Side-chain changes in a minibinder against a DUF6881 domain

Target, a DUF6881 domain-containing protein from Bacillota: MKEYIKLFWNHKLDKEPKVILYEVDVDNERLVSRAIDVYFDRSTNNVENFYAEVLEIAPIPKVEELNKGIWGTEIRACLIDKEEFDKTWINLIYDGTMM

Starting binder, 73 residues: GPTDEELAAEVRALKAEIRELLRENPRAREEIREEARRIQEEVAKNSEGKSFLQNRVAFLQSTLAAIKRIIAQ

The predicted pose of the binder on its target:
Amino acid sequence: MKEYIKLFWNHKLDKEPKVILYEVDVDNERLVSRAIDVYFDRSTNNVENFYAEVLEIAPIPKVEELNKGIWGTEIRACLIDKEEFDKTWINLIYDGTMM
Amino acid sequence: GPTDEELAAEVRALKAEIRELLRENPRAREEIREEARRIQEEVAKNSEGKSFLQNRVAFLQSTLAAIKRIIAQ
């Protein structure tokens, strides 16, 4: 079973993602199978192999925990569907909310 | 204290070092999975008042140290 999480990261760093989309493998200890880094200009970077090894070491918290600040108070999160994730993955451009 | 740009650069450097060590040491790759869960839980317990970047640096530093211990065994 897969869960898709949109993470909003409030910061002022030009070169860091503003939004991160996670495909979470719930049946595999909530490890990330795919991720999309979304930058201020809405361009994206797909993460599957290389950085996923480091990310796959630790489980992704549930949205409830993320919104309680387990990763910091500048983080907010919501669930999204697979269709939104796959559209962004294929199109390499993010057309959703930036917060 | 370090700036957000310095913390972001440190995150990138730590990830790069971890990646290289795990690529070269398949045994460590397997063993670190159990330890990384414990490290994430410990970082979470001490996360009050810390930023996302501060928590990521703490996690990555502890993970790197654990990987080095595993390799040395």

In the starting model, binder helix 1 lay against target Leu13 and Glu16, and helix 2 against Glu29, Ile57 to Pro59 and Ile70. Helix 3 met a largely hydrophobic patch that included target Trp9, Trp71 and Ile75. All structures and binding outcomes here were predicted, with no experimental measurements behind them.

1. The first mutant was Glu5Tyr/Lys15Arg/Leu53Tyr/Arg56His. Binder Glu5 had rested on target Leu13 and Leu53 on Trp9, while Lys15 and Arg56 grazed Val54 and Leu55. In this model, the set appeared to leave the binder far worse at binding. It could not be placed reliably, and no single change could be blamed.

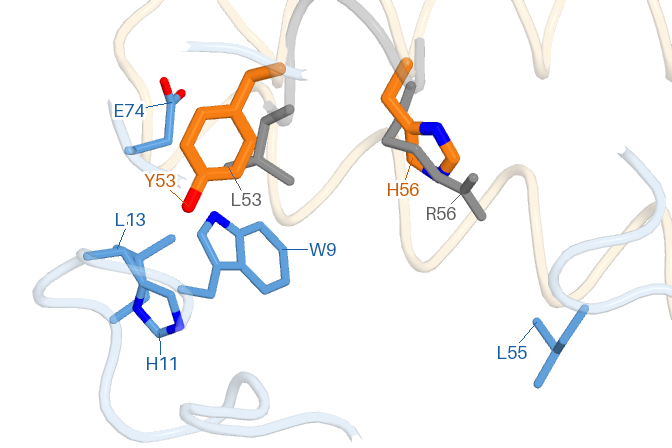
Leu53Tyr and Arg56His near target Trp9, Leu13 and Leu55, with old side chains gray, new ones orange and target residues blue. Only one of the repeated predictions is pictured each time, with dashes for its possible hydrogen bonds; the text counts only contacts that most of the models share.

2. Lys15Ile/Arg19Tyr/Phe52Lys/Arg56Tyr replaced the same two grazing residues, the uninvolved Arg19, and Phe52, which sat against target Trp9, Trp71, Glu74 and Ile75. It seemed to leave predicted affinity much lower, with no dependable pose. A charge in that hydrophobic patch was a plausible but untested cause.

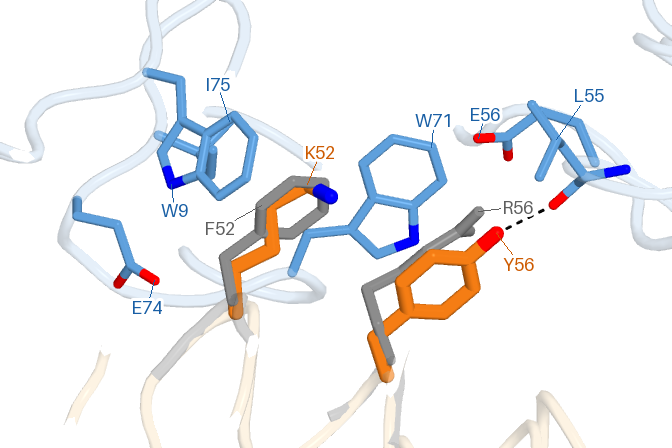
Phe52Lys and Arg56Tyr with target Trp9, Leu55, Trp71 and Ile75.

3. Glu5Gln removed the charge from a helix 1 residue touching target Leu13. Introducing it kept predicted affinity about the same. Gln5 only brushed Leu13, suggesting that this contact mattered little. The starting design was retained.

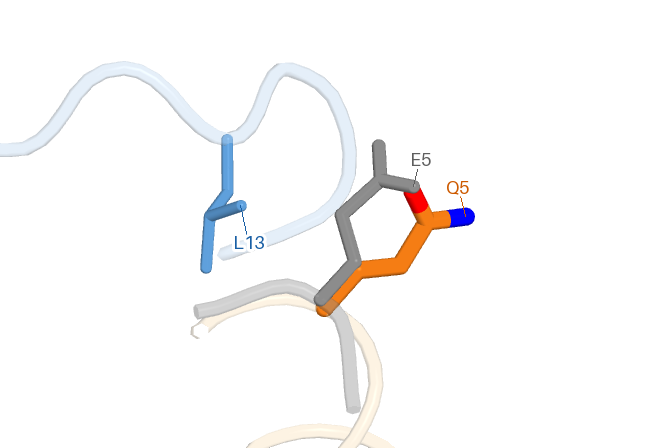
Glu5Gln beside target Leu13.

4. Asp4Trp/Glu5Trp/Ala44Leu/Phe52Leu enlarged both residues on target Leu13 and the one on Ile70, and removed the ring from the Trp9 patch. The computed effect was strongly unfavorable for binding. Without a trustworthy pose, added bulk and the lost ring could not be told apart as causes.

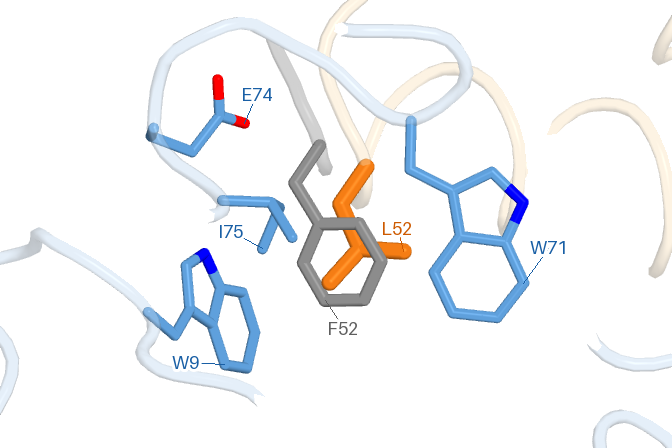
Phe52Leu among target Trp9, Trp71, Glu74 and Ile75.

5. Leu53Tyr, on its own, replaced the helix 3 leucine lying on target Trp9. Under this change, predicted affinity moved sharply downward. Tyr53 lay on Leu13 instead, so the larger ring probably did not fit against Trp9. This alone could have accounted for the first mutant's result.

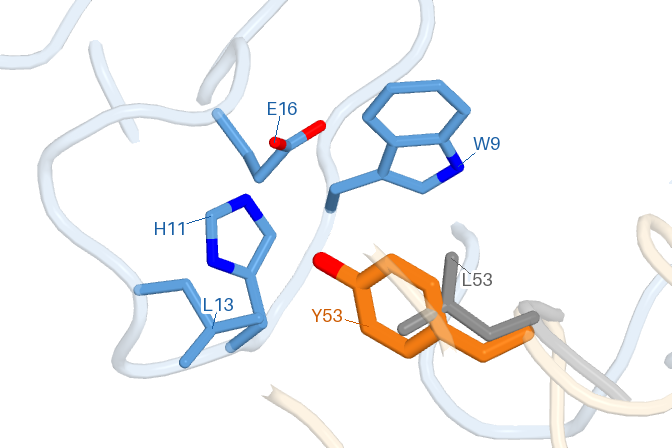
Leu53Tyr with target Trp9, His11 and Leu13.

6. Asn55Gln lengthened a helix 3 side chain that scarcely reached target Ile70, Trp71 and Gly72. In the model, it left the binder better at binding. Gln55 hydrogen-bonded to the Ile70 backbone and packed against Trp71, presumably through its extra reach, although binder Gln40 lost its bond to the Pro59 backbone. This became the best design so far.

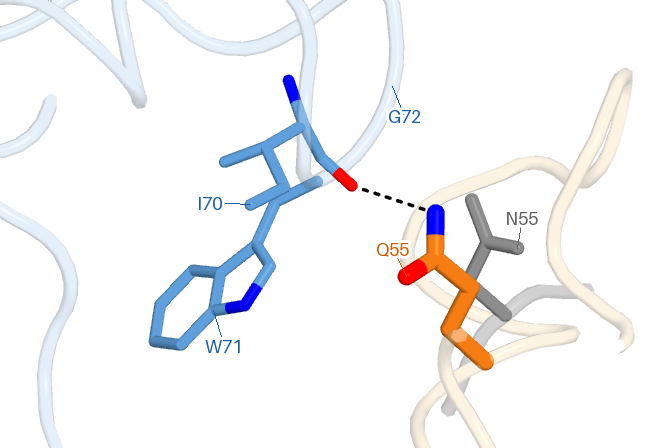
Asn55Gln beside target Ile70, Trp71 and Gly72.

7. Arg56Lys altered a helix 3 residue that now rested on target Leu55. It seemed to leave predicted affinity higher, and was carried forward. Lys56 lay against Trp9 and Ile57, where its slimmer chain may have fitted more easily. Binder Ile32 reached target Phe50 and Gln40 bonded to the Glu53 backbone, while the Gln55 bond to Ile70 disappeared.

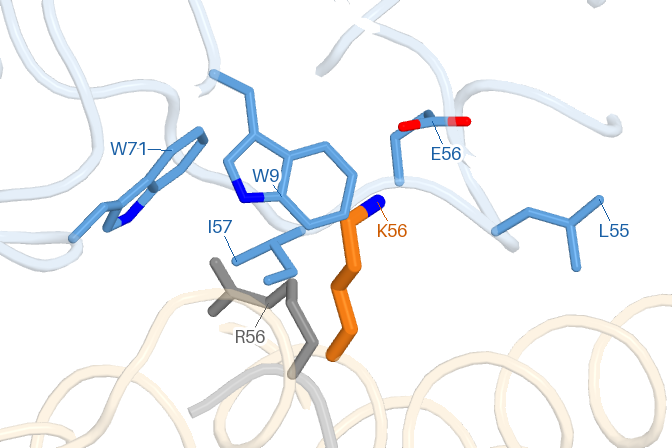
Arg56Lys with target Trp9, Leu55 and Ile57.

8. Asp4Gly removed a side chain touching target Leu13. Introducing it kept modelled affinity roughly unchanged. Gly4 hardly met Leu13, again suggesting that the start of helix 1 contributed little. The change was not kept.

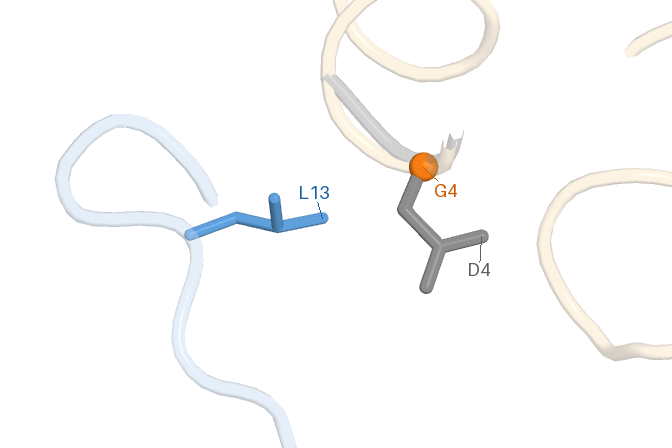
Asp4Gly beside target Leu13.

9. Arg27Gly/Glu48Asp/Gln61Arg/Ser62Ala changed positions in helix 2, the following loop and helix 3, none in steady contact with the target. The predicted effect was favorable for binding, and this became the best design so far. The new residues also stayed clear of the target, so their contacts did not explain the gain. Elsewhere, binder Leu22 gained target Val54, Ile32 moved from Phe50 to Val54, and Arg33 met Phe50, perhaps reflecting a subtle resettling of the helices.

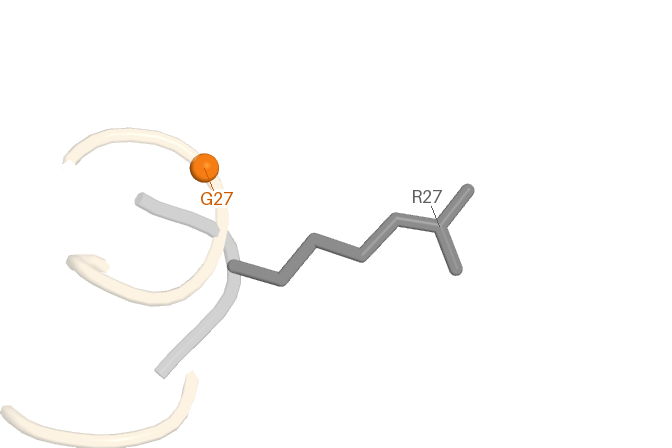
Arg27Gly, with no target residue close enough to be drawn.

10. The next mutant was Glu5Trp/Leu22Asp/Arg23Phe/Ile32Val. Binder Glu5 had touched target Leu13, Leu22 had covered Phe50, Tyr51 and Val54, Arg23 had skimmed Tyr51, and Ile32 had met Val54. Under these changes, predicted affinity barely moved, and they were not kept. Trp5 stayed on Leu13 and Asp22 lost contact, but Phe23 covered Phe50 and Tyr51, and Val32 met Phe50. The new ring at 23 may have compensated for the missing leucine.

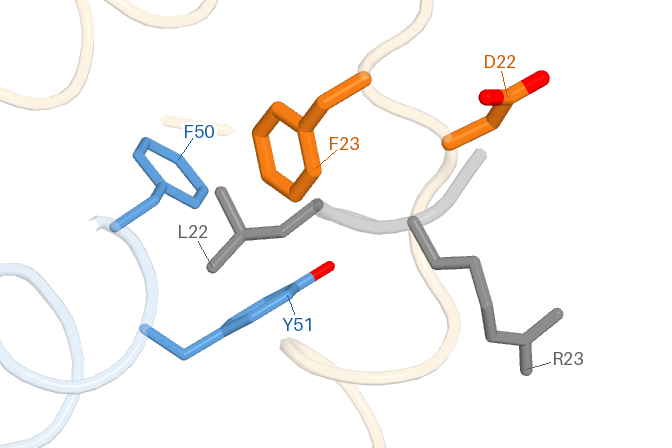
Leu22Asp and Arg23Phe by target Phe50 and Tyr51, with the old binder overlaid on the new pose.

11. Arg19Lys exchanged a helix 1 residue that by now lay on target Tyr51 and Leu55. In this model, the binder appeared no better or worse at binding. Lys19 made the same contacts, so either long chain apparently served. Arginine was retained.

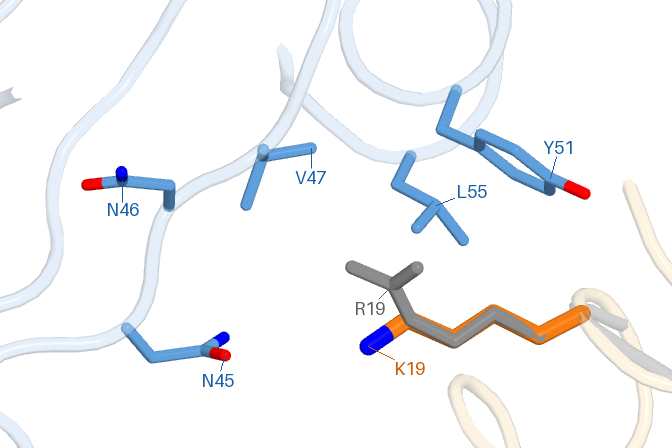
Arg19Lys with target Tyr51 and Leu55.

12. Lys15Phe put a ring where the binder's lysine had leaned on target Leu55. It seemed to leave predicted affinity far lower. Phe15 touched Glu53, Val54 and Leu55, but the pose shifted and binder Ile18 lost Leu55. The ring probably gained its contacts by displacing its neighbors.

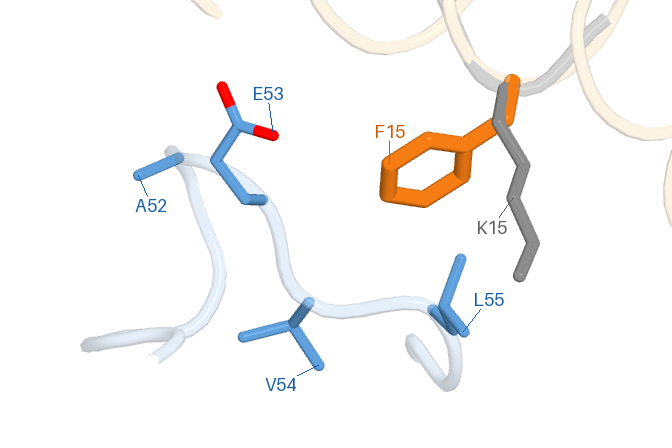
Lys15Phe near target Glu53, Val54 and Leu55, with the old binder overlaid on the new pose.

13. In Leu22Phe/Ala36Val/Arg37Asp/Phe52Leu, the replaced residues had touched, respectively, the target's Phe50 patch, Val54, Leu31 and the pocket around Trp9. Introducing the set greatly lowered predicted affinity. Val36 kept Val54, but Phe22 only grazed Tyr51, and Asp37 sat near the like-charged Glu29. Leu52 kept its backbone hydrogen bonds but no longer reached Leu7, Ile20 or Ile57. Any of these might have contributed.

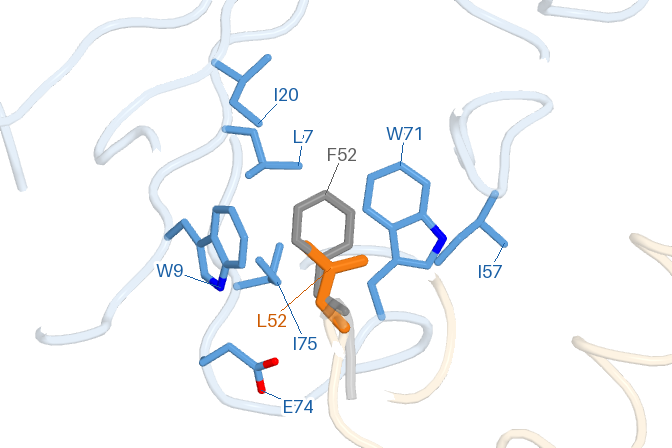
Phe52Leu among target Leu7, Trp9, Ile20, Ile57, Trp71 and Ile75.

14. Leu22Lys placed a charge on the helix 1 position covering target Phe50, Tyr51 and Val54. The computed effect was very unfavorable for binding. Lys22 kept only Tyr51, and binder Arg19 lost Tyr51 and Leu55. The patch apparently needed hydrophobic cover, and unlike the Asp22 mutant, this one had no Phe23 to supply it.

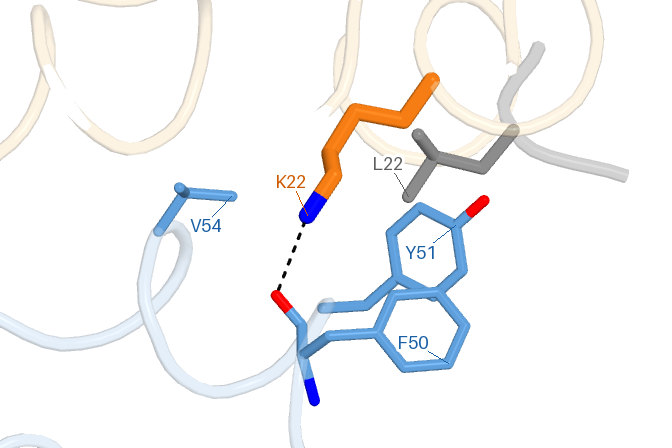
Leu22Lys with target Phe50, Tyr51 and Val54.

15. Lys50Ala shortened a binder loop residue that lightly touched target Trp71. Under this change, predicted affinity moved downward. Ala50 still brushed Trp71, along with Gly72, and binder Ala36 lost Val54. These small differences offered no clear explanation.

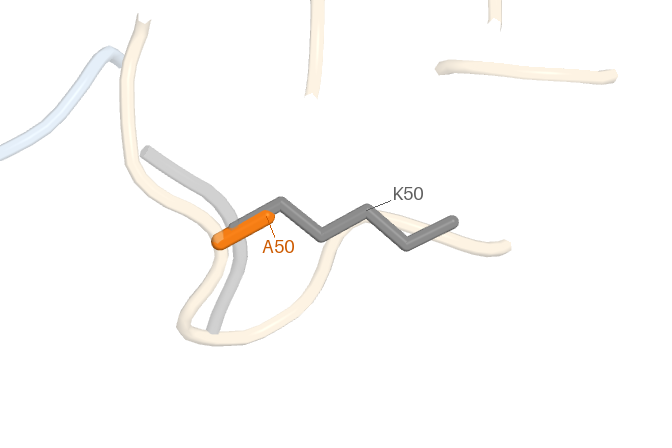
Lys50Ala, with no target residue close enough to be drawn.

16. Ile18Lys replaced a helix 1 residue packed against target Leu55. In the model, it left the binder worse at binding. Lys18 kept that contact and hydrogen-bonded to the Val54 backbone, while binder Phe52 lost Leu7. The new bond probably did not repay the cost of bringing a charge onto a hydrophobic surface.

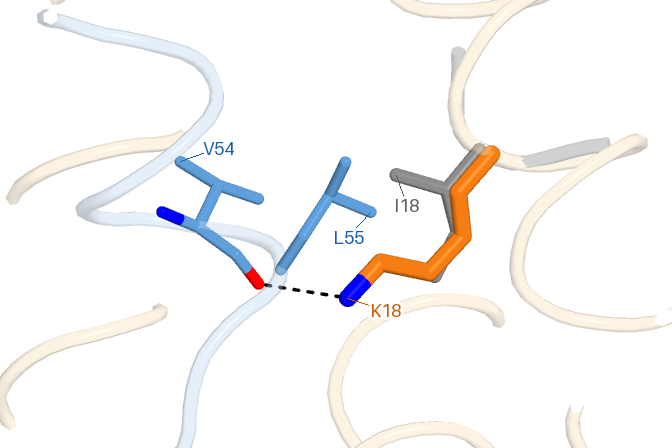
Ile18Lys beside target Val54 and Leu55.

17. Gln40Ala removed a helix 2 amide that bonded to the backbone of target Glu53 and Glu56 and rested on Ala58. It seemed to leave predicted affinity lower. Ala40 hardly reached Ala58, the pose shifted, and binder Ile18 and Arg19 lost Leu55 and Tyr51, respectively. The glutamine had probably helped hold the binder in register.

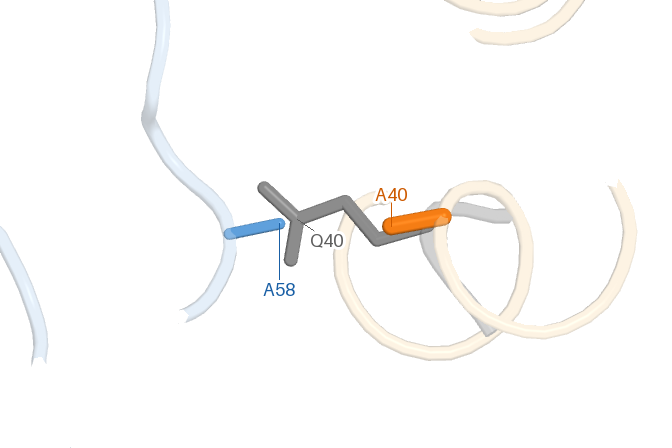
Gln40Ala near target Ala58, with the old binder overlaid on the new pose.

18. Arg37Glu reversed the charge of a helix 2 residue lying on target Leu31. Introducing it lowered predicted affinity steeply. Glu37 touched Pro59 but sat close to Glu29, and binder Leu22 and Ile32 both lost Val54. Repulsion was the likely cause, consistent with the earlier Asp37 mutant.

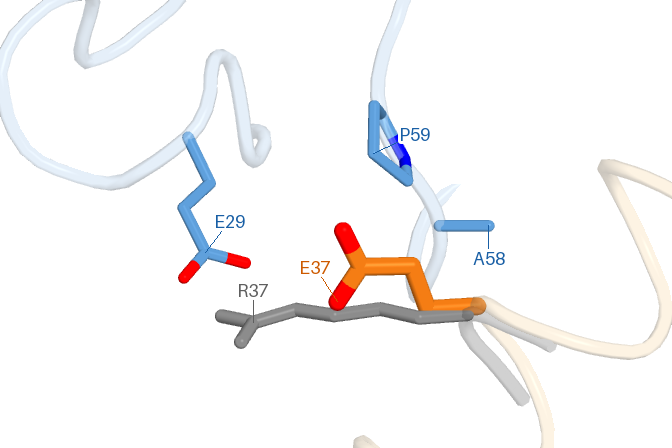
Arg37Glu with target Glu29, Ala58 and Pro59, with the old binder overlaid on the new pose.

The best design overall was mutant 9, carrying Arg27Gly/Glu48Asp/Asn55Gln/Arg56Lys/Gln61Arg/Ser62Ala. It had a confidently modelled interface and was predicted to bind far better than the starting design.

Final binder: GPTDEELAAEVRALKAEIRELLRENPGAREEIREEARRIQEEVAKNSDGKSFLQQKVAFLRATLAAIKRIIAQ

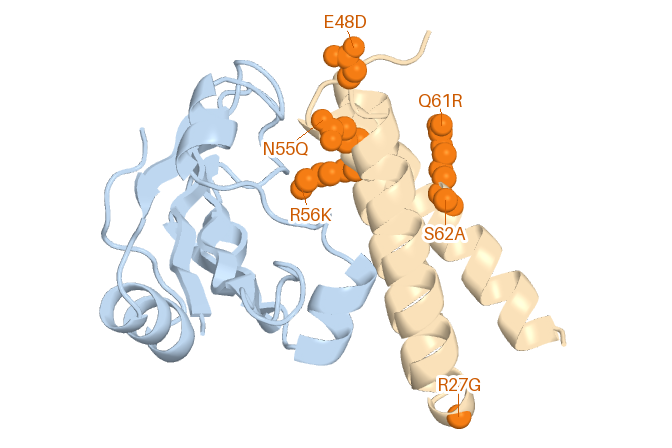
The final complex, with the target pale blue, the binder pale orange and side chains that differ from the start as orange spheres.

The predictions favored well-fitted hydrophobic cover on two target surfaces. Around Trp9, Ile57 and Trp71, they favored Leu53 over tyrosine and Lys56 over arginine, with Phe52 filling the pocket. Every mutant lacking Phe52 fared far worse in the model, though it was never changed alone. Along target Phe50, Tyr51, Val54 and Leu55, they favored Ile18 and Leu22, flanked by long, flexible chains at binder positions 15 and 19.

Among polar residues, the predictions favored Gln40 against the target backbone, Arg37 near target Glu29, Lys50 in the binder loop, and glutamine over asparagine at 55. The Gln55 bond to Ile70 was no guide to predicted affinity, since it was absent from the final design and returned in several poorer mutants. Binder positions 4 and 5 appeared tolerant. The changes to avoid were bulky rings at 15 or 53, an acid at 37, a shortened side chain at 40, and a charge at 18 or 22 without replacement hydrophobic cover.